# Editing a minibinder against a low-complexity protein from Nostocales

The target is a low-complexity protein from Nostocales.

Target sequence: MDAKELLKRYAAGERDFSGMNLQEADLSGANLSGANLSRANLLAANLSDANLSGANLSYAKLRLASLIGTNLEGANVTDADIVGARFENANLKGSYLSDFGYINNALFQNTIVGDGRIIIGPEIIHG

Starting binder: RPRPMTEAEKEVLSVEAAAFFEKYGSRLPHVLVKRLAKENPEIEKDDIAEVVEEQLFAYVESQ

Backbone model:
């Protein structure tokens, strides 16, 4: 599914995009608040400046995705694969990340994390 | 239809990825994946992603 079709369906009220193949999709600046993207393949997707507040990204593949400036407040990111993902300037306040091996090797700078702390970075977080 | 990357392809794409990060820094790995996948449609995207990851971390750690 391409980004234009996804956003058309979201605007029509659809929220369940679980398991969708969104590799390399350009979703920069998109409003996807509350979307279910669990298990979606977002490999190398551009999610810069998107609104993913309250979204479900559990088990999503986010390897090498850009989440620069992305609003992830309250999002569920449990067990997502975030290796090489860019979280610079992202807001993860109130979000849920797994502590077990899936927060490894992502890049953080000026990132608000789940408890409200700010990682100044740049920082690669190793598990 | 895509196939696994060969060792020779890995060497070539690793050099290309390293050069990309030297020129543009570390903020655009998603752009590099997209470009390499377009240029090498016969190679599995997961293998391209792995090369980009390796060279990204090598670059970041060398800074």
């Amino acid at each position: 599914m391409d980004a234009k079709e996804l956003l058309k369906r979201y605007a029509a009220g659809e929220r369940d995009f679980s398991g969708m193949n969104l590799q390399e999709a350009d979703l920069s600046g998109a409003n996807l608040s509350g979307a279910n993207l669990s298990r979606a393949n977002l490999l190398a997707a551009n999610l810069s400046d998107a609104n993913l507040s309250g979204a479900n990204l559990s088990y999503a593949k986010l390897r090498l995705a850009s989440l620069i400036g992305t609003n992830l407040e309250g999002a569920n990111v449990t067990d997502a694969d975030i290796v090489g993902a860019r979280f610079e300037n992202a807001n993860l306040k109130g979000s849920y990340l797994s502590d077990f091996g899936y927060i490894n090797n992502a890049l953080f700078q000026n990132t608000i994390v789940g408890d409200g702390r700010i990682i100044i970075g740049p920082e690669i977080i190793h598990g | 239809r895509p196939r696994p990357m060969t060792e020779a392809e890995k060497e070539v794409l690793s050099v290309e990825a390293a050069a990309f990060f030297e020129k543009y820094g570390s903020r655009l790995p998603h752009v590099l994946v997209k470009r390499l996948a377009k240029e090498n449609p016969e190679i599995e995207k997961d293998d391209i992603a792995e090369v980009v990851e390796e060279q990204l971390f090598a670059y970041v750690e060398s800074q």

All structures and effects on binding here are computed predictions, not measurements.

## The patch around target Leu64

Problem: The binder's Val33 rests on target Ala44 and Leu64, and its Val52 on the same leucine. Does putting histidine in place of Val33 and isoleucine in place of Val52 improve binding, or is it a liability?

Solution: It greatly improves predicted binding, and this design becomes the current lead. His33 keeps the old contacts, reaches target Leu43 and hydrogen-bonds to target Glu24, while Ile52 stays on Leu64. The larger side chains probably fill this patch better, though their contributions can't be separated.

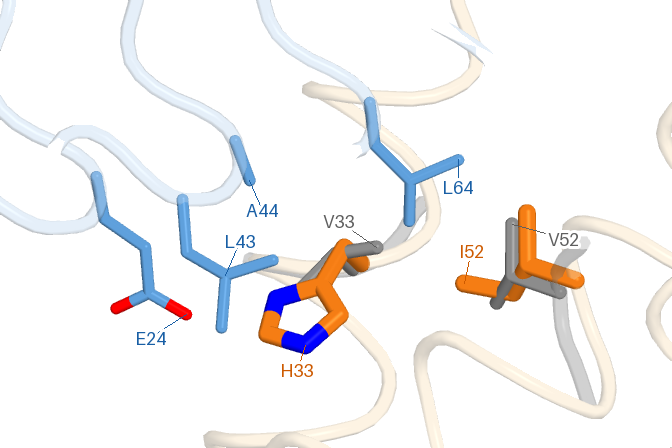
Histidine in place of Val33 and isoleucine in place of Val52, with old side chains gray, new ones orange, and target Glu24, Leu43, Ala44 and Leu64 blue. These views use one predicted model apiece and draw its polar contacts as dashes; a bond that most other predictions lack is treated as absent in the text.

Problem: Binder His33 bonds to target Glu24, and binder Glu53 forms a salt bridge with target Arg63. Is valine in place of His33, with glutamine in place of Glu53, likely to strengthen binding?

Solution: No, it is predicted to weaken it. Valine gives up target Glu24 and Leu43, and glutamine offers Arg63 only a hydrogen bond. Either loss could explain the decline.

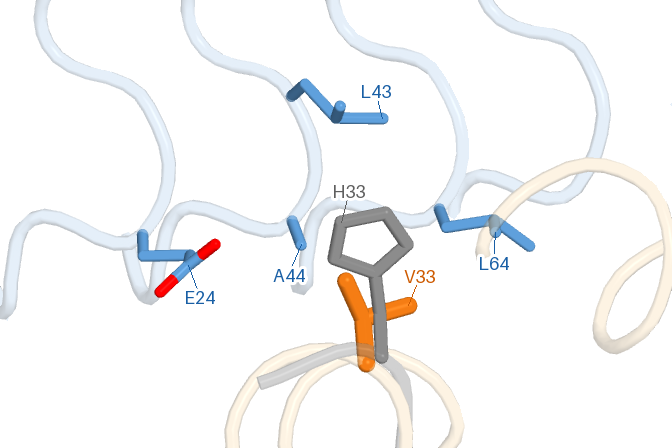
Valine in place of His33, beside target Glu24, Leu43, Ala44 and Leu64.

## The target's charged side chains

Problem: Binder Ser26 hydrogen-bonds to target Arg86, and binder Val60 touches target Leu107 and Ile124. With proline in place of Ser26 and glutamate in place of Val60, would the complex be more or less stable?

Solution: More stable, by prediction, and both edits join the current lead. Pro26 keeps a backbone hydrogen bond to Arg86 and lies against it, while Glu60 trades the Ile124 contact for a salt bridge to that arginine. Binder Arg27 also gains target Glu88 and Gln109. Surrounding Arg86 with packing and opposite charge plausibly helps.

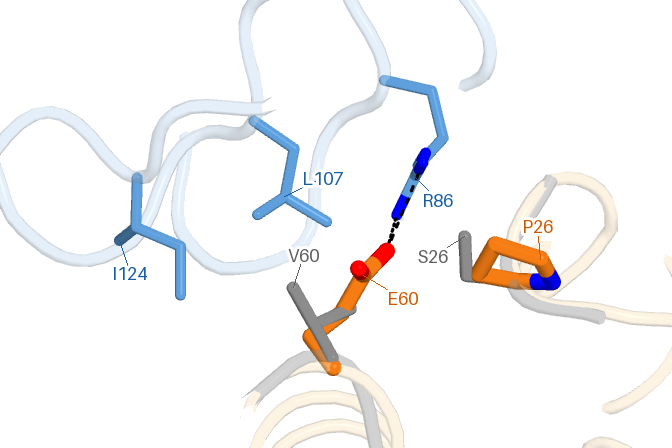
Glutamate in place of Val60 and proline in place of Ser26, with target Arg86, Leu107 and Ile124.

Problem: Binder Lys34 leans on target Glu24, and binder Asp46 makes salt bridges with target Lys61 and Arg63. With leucine in place of Lys34 and serine in place of Asp46, does the binder hold on more or less avidly?

Solution: Much less avidly, the prediction suggests. Leu34 still meets Glu24, but Ser46 only grazes Arg63, and binder Arg27 loses its new contacts. The missing salt bridges are the likeliest cause.

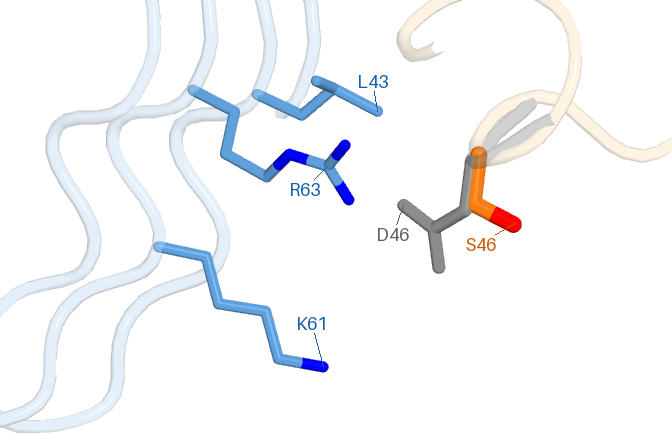
Serine in place of Asp46, near target Leu43, Lys61 and Arg63.

## The binder's third helix

Problem: Binder Lys45 touches target Gln23 and pairs with Glu24; binder Glu53 pairs with target Arg63 and rests on Leu64 and Val83. Would a design with tyrosine in place of Lys45 and proline in place of Glu53 beat the current lead?

Solution: Probably not; it is predicted to fall far short. No reliable bound arrangement emerges. Both edits remove a paired charge, and proline may also distort the helix.

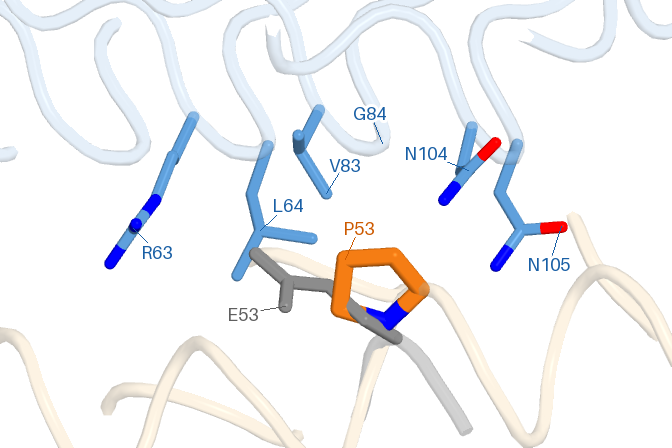
Proline in place of Glu53, with target residues including Arg63, Leu64 and Val83.

Problem: Binder Ala49 sits against target Leu64, and binder Phe57 against target Asn105 and Ile124. Does aspartate in place of Ala49, with glutamine in place of Phe57, improve binding, or is it a liability?

Solution: It's a large predicted liability, and the binder can't be placed with confidence. Polar groups may be costly to bury where nonpolar side chains sat.

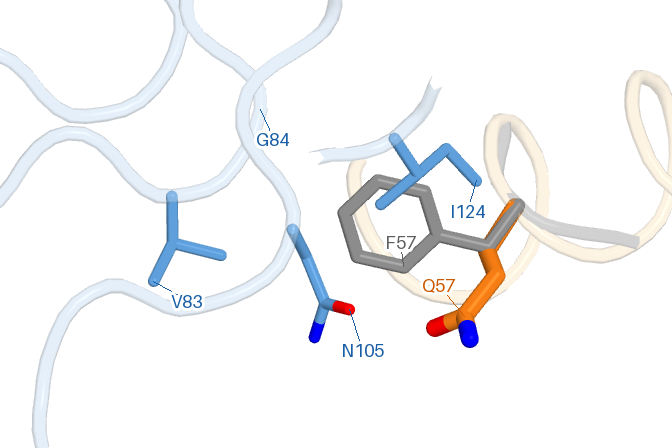
Glutamine in place of Phe57, overlaid on the earlier pose beside target Val83, Gly84, Asn105 and Ile124.

Problem: Binder Ala49 touches target Leu64, while binder Glu50 just brushes target Arg63. Is proline in place of Ala49, with aspartate in place of Glu50, likely to strengthen binding?

Solution: No, predicted binding is far weaker. Pro49 meets target Leu43 and Leu64, and Asp50 gains a salt bridge to Arg63 as binder Asp46 loses its own to that residue. Proline lacks the backbone hydrogen that helices use for bonding, so strain may outweigh the added contacts.

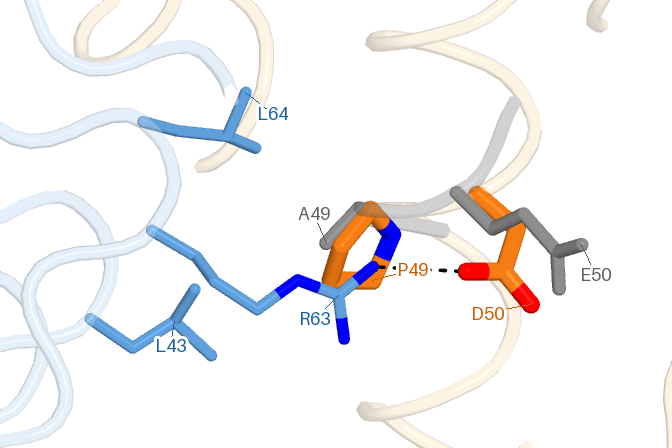
Proline in place of Ala49 and aspartate in place of Glu50, with target Leu43, Arg63 and Leu64.

## The outskirts of the interface

Problem: The binder's Arg1, at its tip, and Tyr24, in its first helix, make no lasting target contact. With serine in place of Arg1 and asparagine in place of Tyr24, would the complex be more or less stable?

Solution: More stable, as modelled, so both edits are carried forward. Neither new residue settles against the target, and the contacts don't explain the gain.

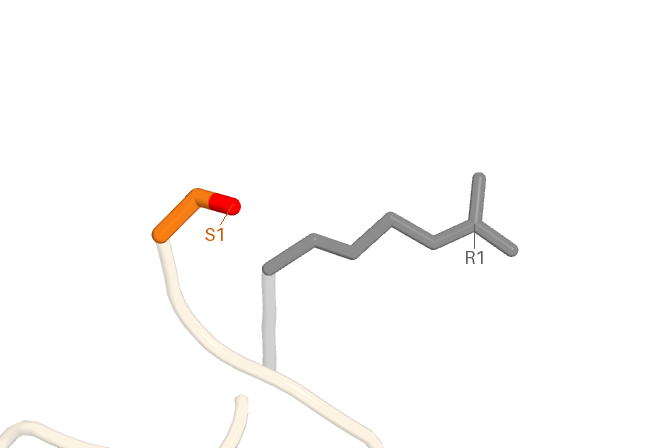
Serine in place of Arg1, with no target residue near enough to show.

## The binder's second helix and its neighbours

Problem: Binder Pro29 nestles against target Leu64 and Arg86, and binder Glu53 pairs with target Arg63. With isoleucine in place of Pro29 and phenylalanine in place of Glu53, is binding more or less avid?

Solution: Far less avid, by prediction, with no trustworthy picture of the complex. Phenylalanine can't replace the salt bridge, and isoleucine may fit poorly where the compact proline sat.

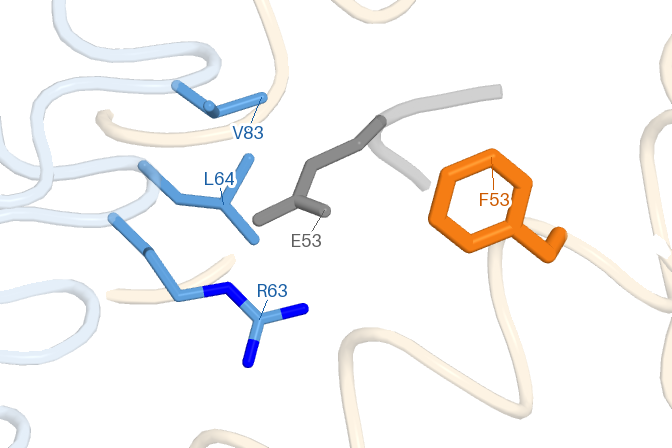
Phenylalanine in place of Glu53, overlaid on the earlier pose near target Arg63, Leu64 and Val83.

Problem: Binder His30 contacts target Ala44, Asn46 and Ser66 and shares a backbone hydrogen bond with Leu64; binder Asp46 pairs with target Lys61 and Arg63. Would tyrosine in place of His30 and asparagine in place of Asp46 beat the current lead?

Solution: Probably not; the design is expected to fall short. Tyr30 gains a hydrogen bond to target Asn46 but loses the backbone bond. The binder's new asparagine swaps its salt bridges for a hydrogen bond to Arg63, probably a poor exchange.

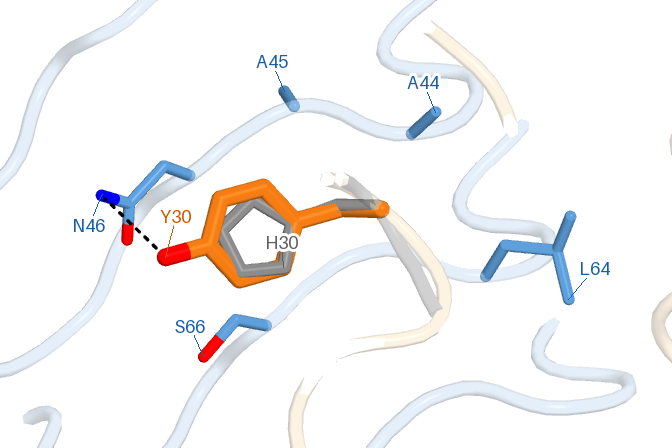
Tyrosine in place of His30, with the old binder overlaid on the new pose near target Ala44, Asn46, Leu64 and Ser66.

Problem: Binder Pro26 holds target Arg86, and in the current lead binder Phe57 lies against target Tyr102. Does tryptophan in place of Pro26, with leucine in place of Phe57, improve binding, or is it a liability?

Solution: It's a serious liability in the prediction. Trp26 keeps the Arg86 contacts, but Leu57 finds no steady partner, and binder Arg27 leaves target Ile68 and Glu88. Leucine may lack the reach, and tryptophan may disturb the loop.

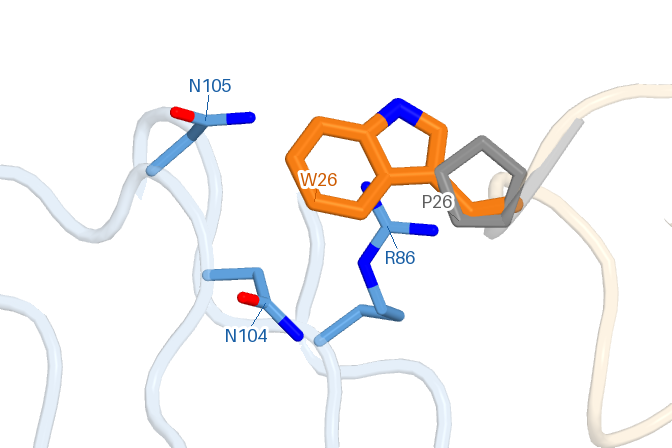
Tryptophan in place of Pro26, with target Arg86, Asn104 and Asn105.

Problem: Binder His30 spans target Ala44, Asn46 and Ser66, while binder Glu50 skims target Arg63. Is asparagine in place of His30, with glutamine in place of Glu50, likely to strengthen binding?

Solution: No, modelled binding weakens. Asn30 keeps Ala44 and the backbone bond but loses the other two partners, and binder Arg27 slips off target Ile68. Gln50 remains marginal, so losing the histidine ring seems the likelier cause.

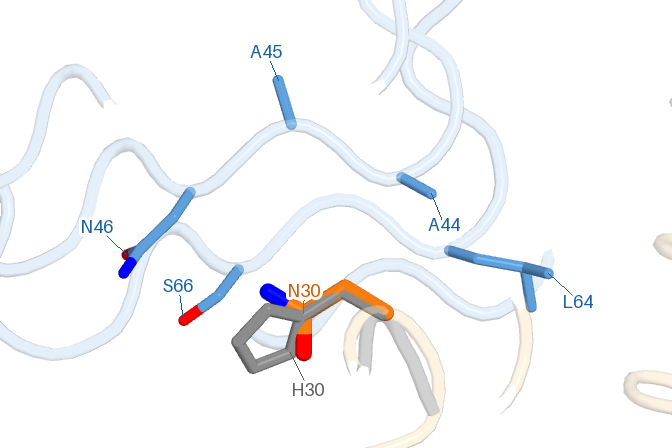
Asparagine in place of His30, with the old binder overlaid on the new pose near target Ala44, Asn46, Leu64 and Ser66.

## The surface from target Glu24 to Arg63 and Leu64

Problem: Binder Ile52 touches target Leu64, next to the salt bridge between binder Glu53 and target Arg63. With valine in place of Ile52 and arginine in place of Glu53, would the complex be more or less stable?

Solution: Much less stable, as computed. Val52 still reaches Leu64, but Arg53 brings positive charge close to Arg63, which also loses its bridge to binder Asp46. Repulsion is the likely culprit.

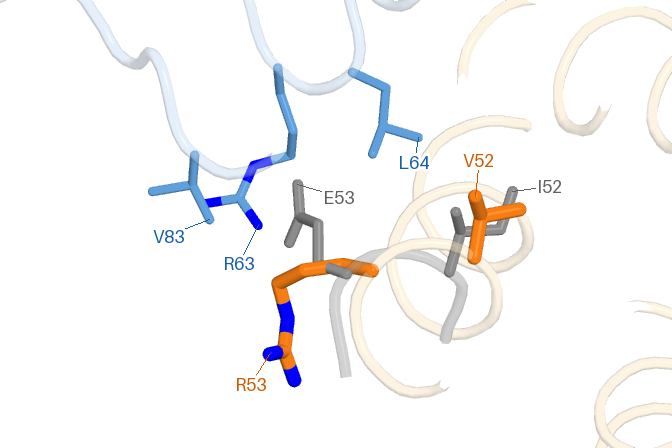
Arginine in place of Glu53 and valine in place of Ile52, with target Arg63, Leu64 and Val83.

Problem: Binder His33 bonds to target Glu24 and covers Leu43, Ala44 and Leu64; binder Glu61 has no consistent partner. With phenylalanine in place of His33 and arginine in place of Glu61, does the binder hold on more or less avidly?

Solution: More avidly, the prediction suggests, and this becomes the current lead. Phe33 presses against all of histidine's partners without the hydrogen bond. Arg61 only grazes target Asn105, while binder Phe57 gains target Val83 and Gly84. Better nonpolar packing at either phenylalanine could be responsible.

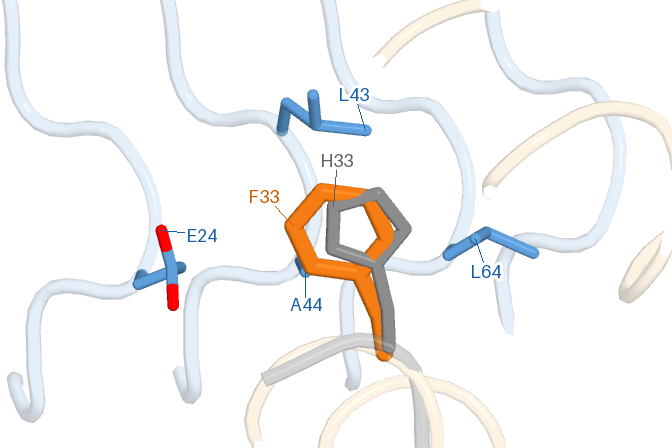
Phenylalanine in place of His33, with the old binder overlaid on the new pose near target Glu24, Leu43, Ala44 and Leu64.

Problem: Binder His30 covers target Ala44, Asn46 and Ser66, and binder Lys34 now hardly reaches target Glu24. Would serine in place of His30 and asparagine in place of Lys34 beat the current lead?

Solution: Probably not; it is predicted to trail badly. Asn34 settles against Glu24, but Ser30 loses target Asn46 and Ser66, and binder Lys45 leaves target Gln23. Serine, like asparagine before it, seems too small for position 30.

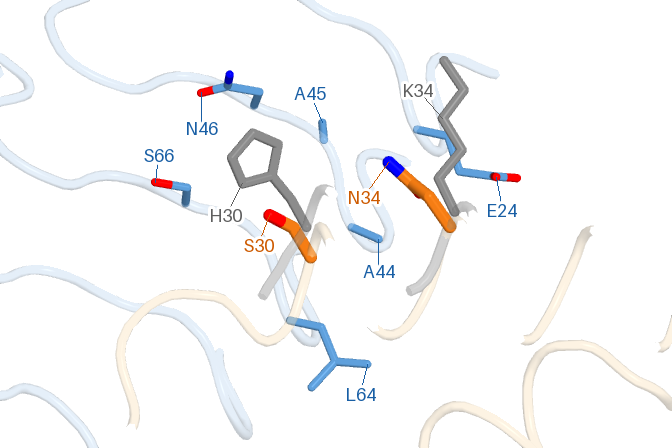
Serine in place of His30 and asparagine in place of Lys34, with target residues including Glu24, Ala44, Asn46 and Ser66.

Problem: Binder Ile52 rests on target Leu64, and binder Arg61 brushes target Asn105. Does glutamate in place of Ile52, with histidine in place of Arg61, improve binding, or is it a liability?

Solution: It's a predicted liability. Glu52 still touches Leu64, His61 makes no lasting contact, and binder Phe57 loses target Val83 and Gly84. A carboxylate is probably a poor neighbour for the nonpolar leucine.

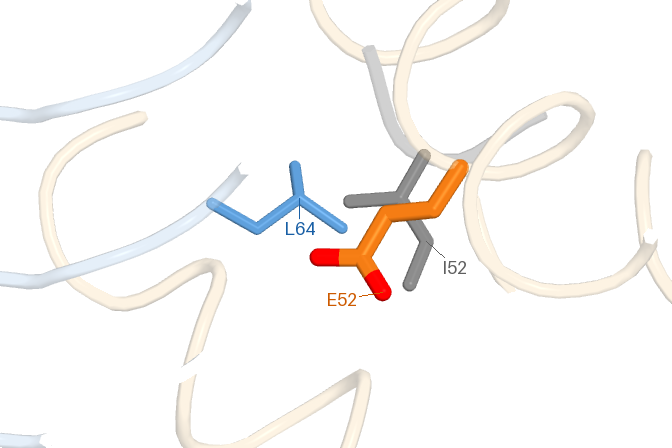
Glutamate in place of Ile52, beside target Leu64.

Problem: Binder Pro26 lies against target Arg86, and binder Ala49 lightly touches target Leu43, Arg63 and Leu64. Is glutamate in place of Pro26, with tyrosine in place of Ala49, likely to strengthen binding?

Solution: No, predicted binding drops sharply, and the binder's position becomes uncertain. Tyrosine may be too bulky for alanine's space, and losing proline may loosen the loop.

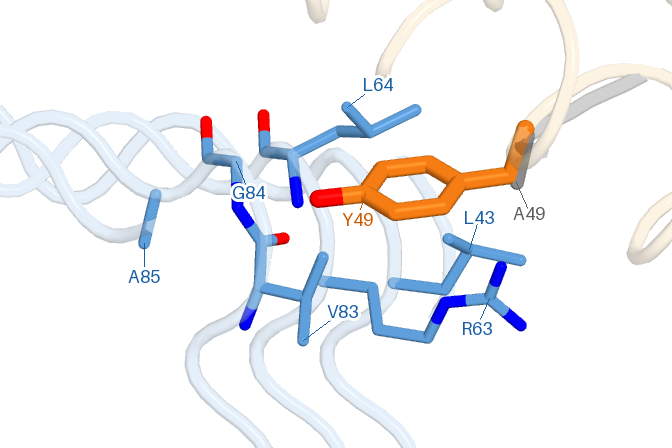
Tyrosine in place of Ala49, overlaid on the earlier pose with target residues including Leu43, Arg63 and Leu64.

## The whole interface

The best design carries serine in place of Arg1, asparagine in place of Tyr24, proline in place of Ser26, phenylalanine in place of Val33, isoleucine in place of Val52, glutamate in place of Val60 and arginine in place of Glu61. It is predicted to bind far better than the starting binder, through a confidently modelled interface.

Its sequence: SPRPMTEAEKEVLSVEAAAFFEKNGPRLPHVLFKRLAKENPEIEKDDIAEVIEEQLFAYERSQ

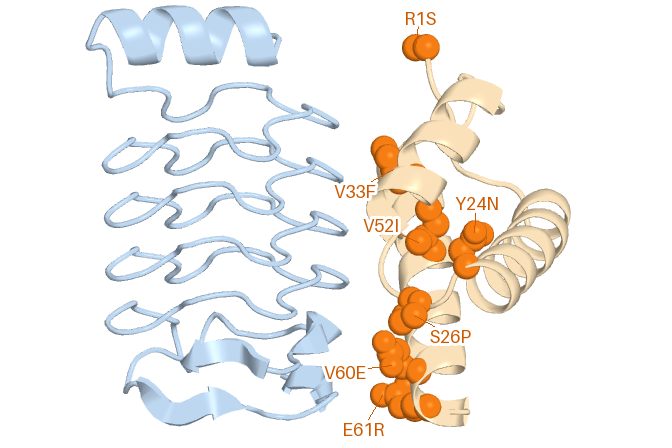
The final complex, with the target pale blue, the binder pale orange and side chains that differ from the start as orange spheres.

The predictions favor a binder that covers target Leu64 and its neighbours with nonpolar side chains: proline at binder position 29, an aromatic ring at 33 and isoleucine at 52. They also favor binder His30 across target Ala44, Asn46 and Ser66, and binder Phe57 against target Val83, Gly84, Asn105 and Leu107.

Around that core, they favor complementary charges. Binder Asp46 and Glu53 meet the positive patch of target Lys61 and Arg63, and binder Lys45 meets target Glu24. Binder Glu60 and Pro26 hold target Arg86, while binder Arg27 reaches target Ile68, Glu88 and Gln109.

Since the edits come in pairs, each single-position preference is an inference. With that caution, the predictions argue against removing the negative charge at binder positions 46 or 53, shrinking His30 or Phe57, adding charge at 49 or 52, crowding Ala49's space, or putting proline within the third helix.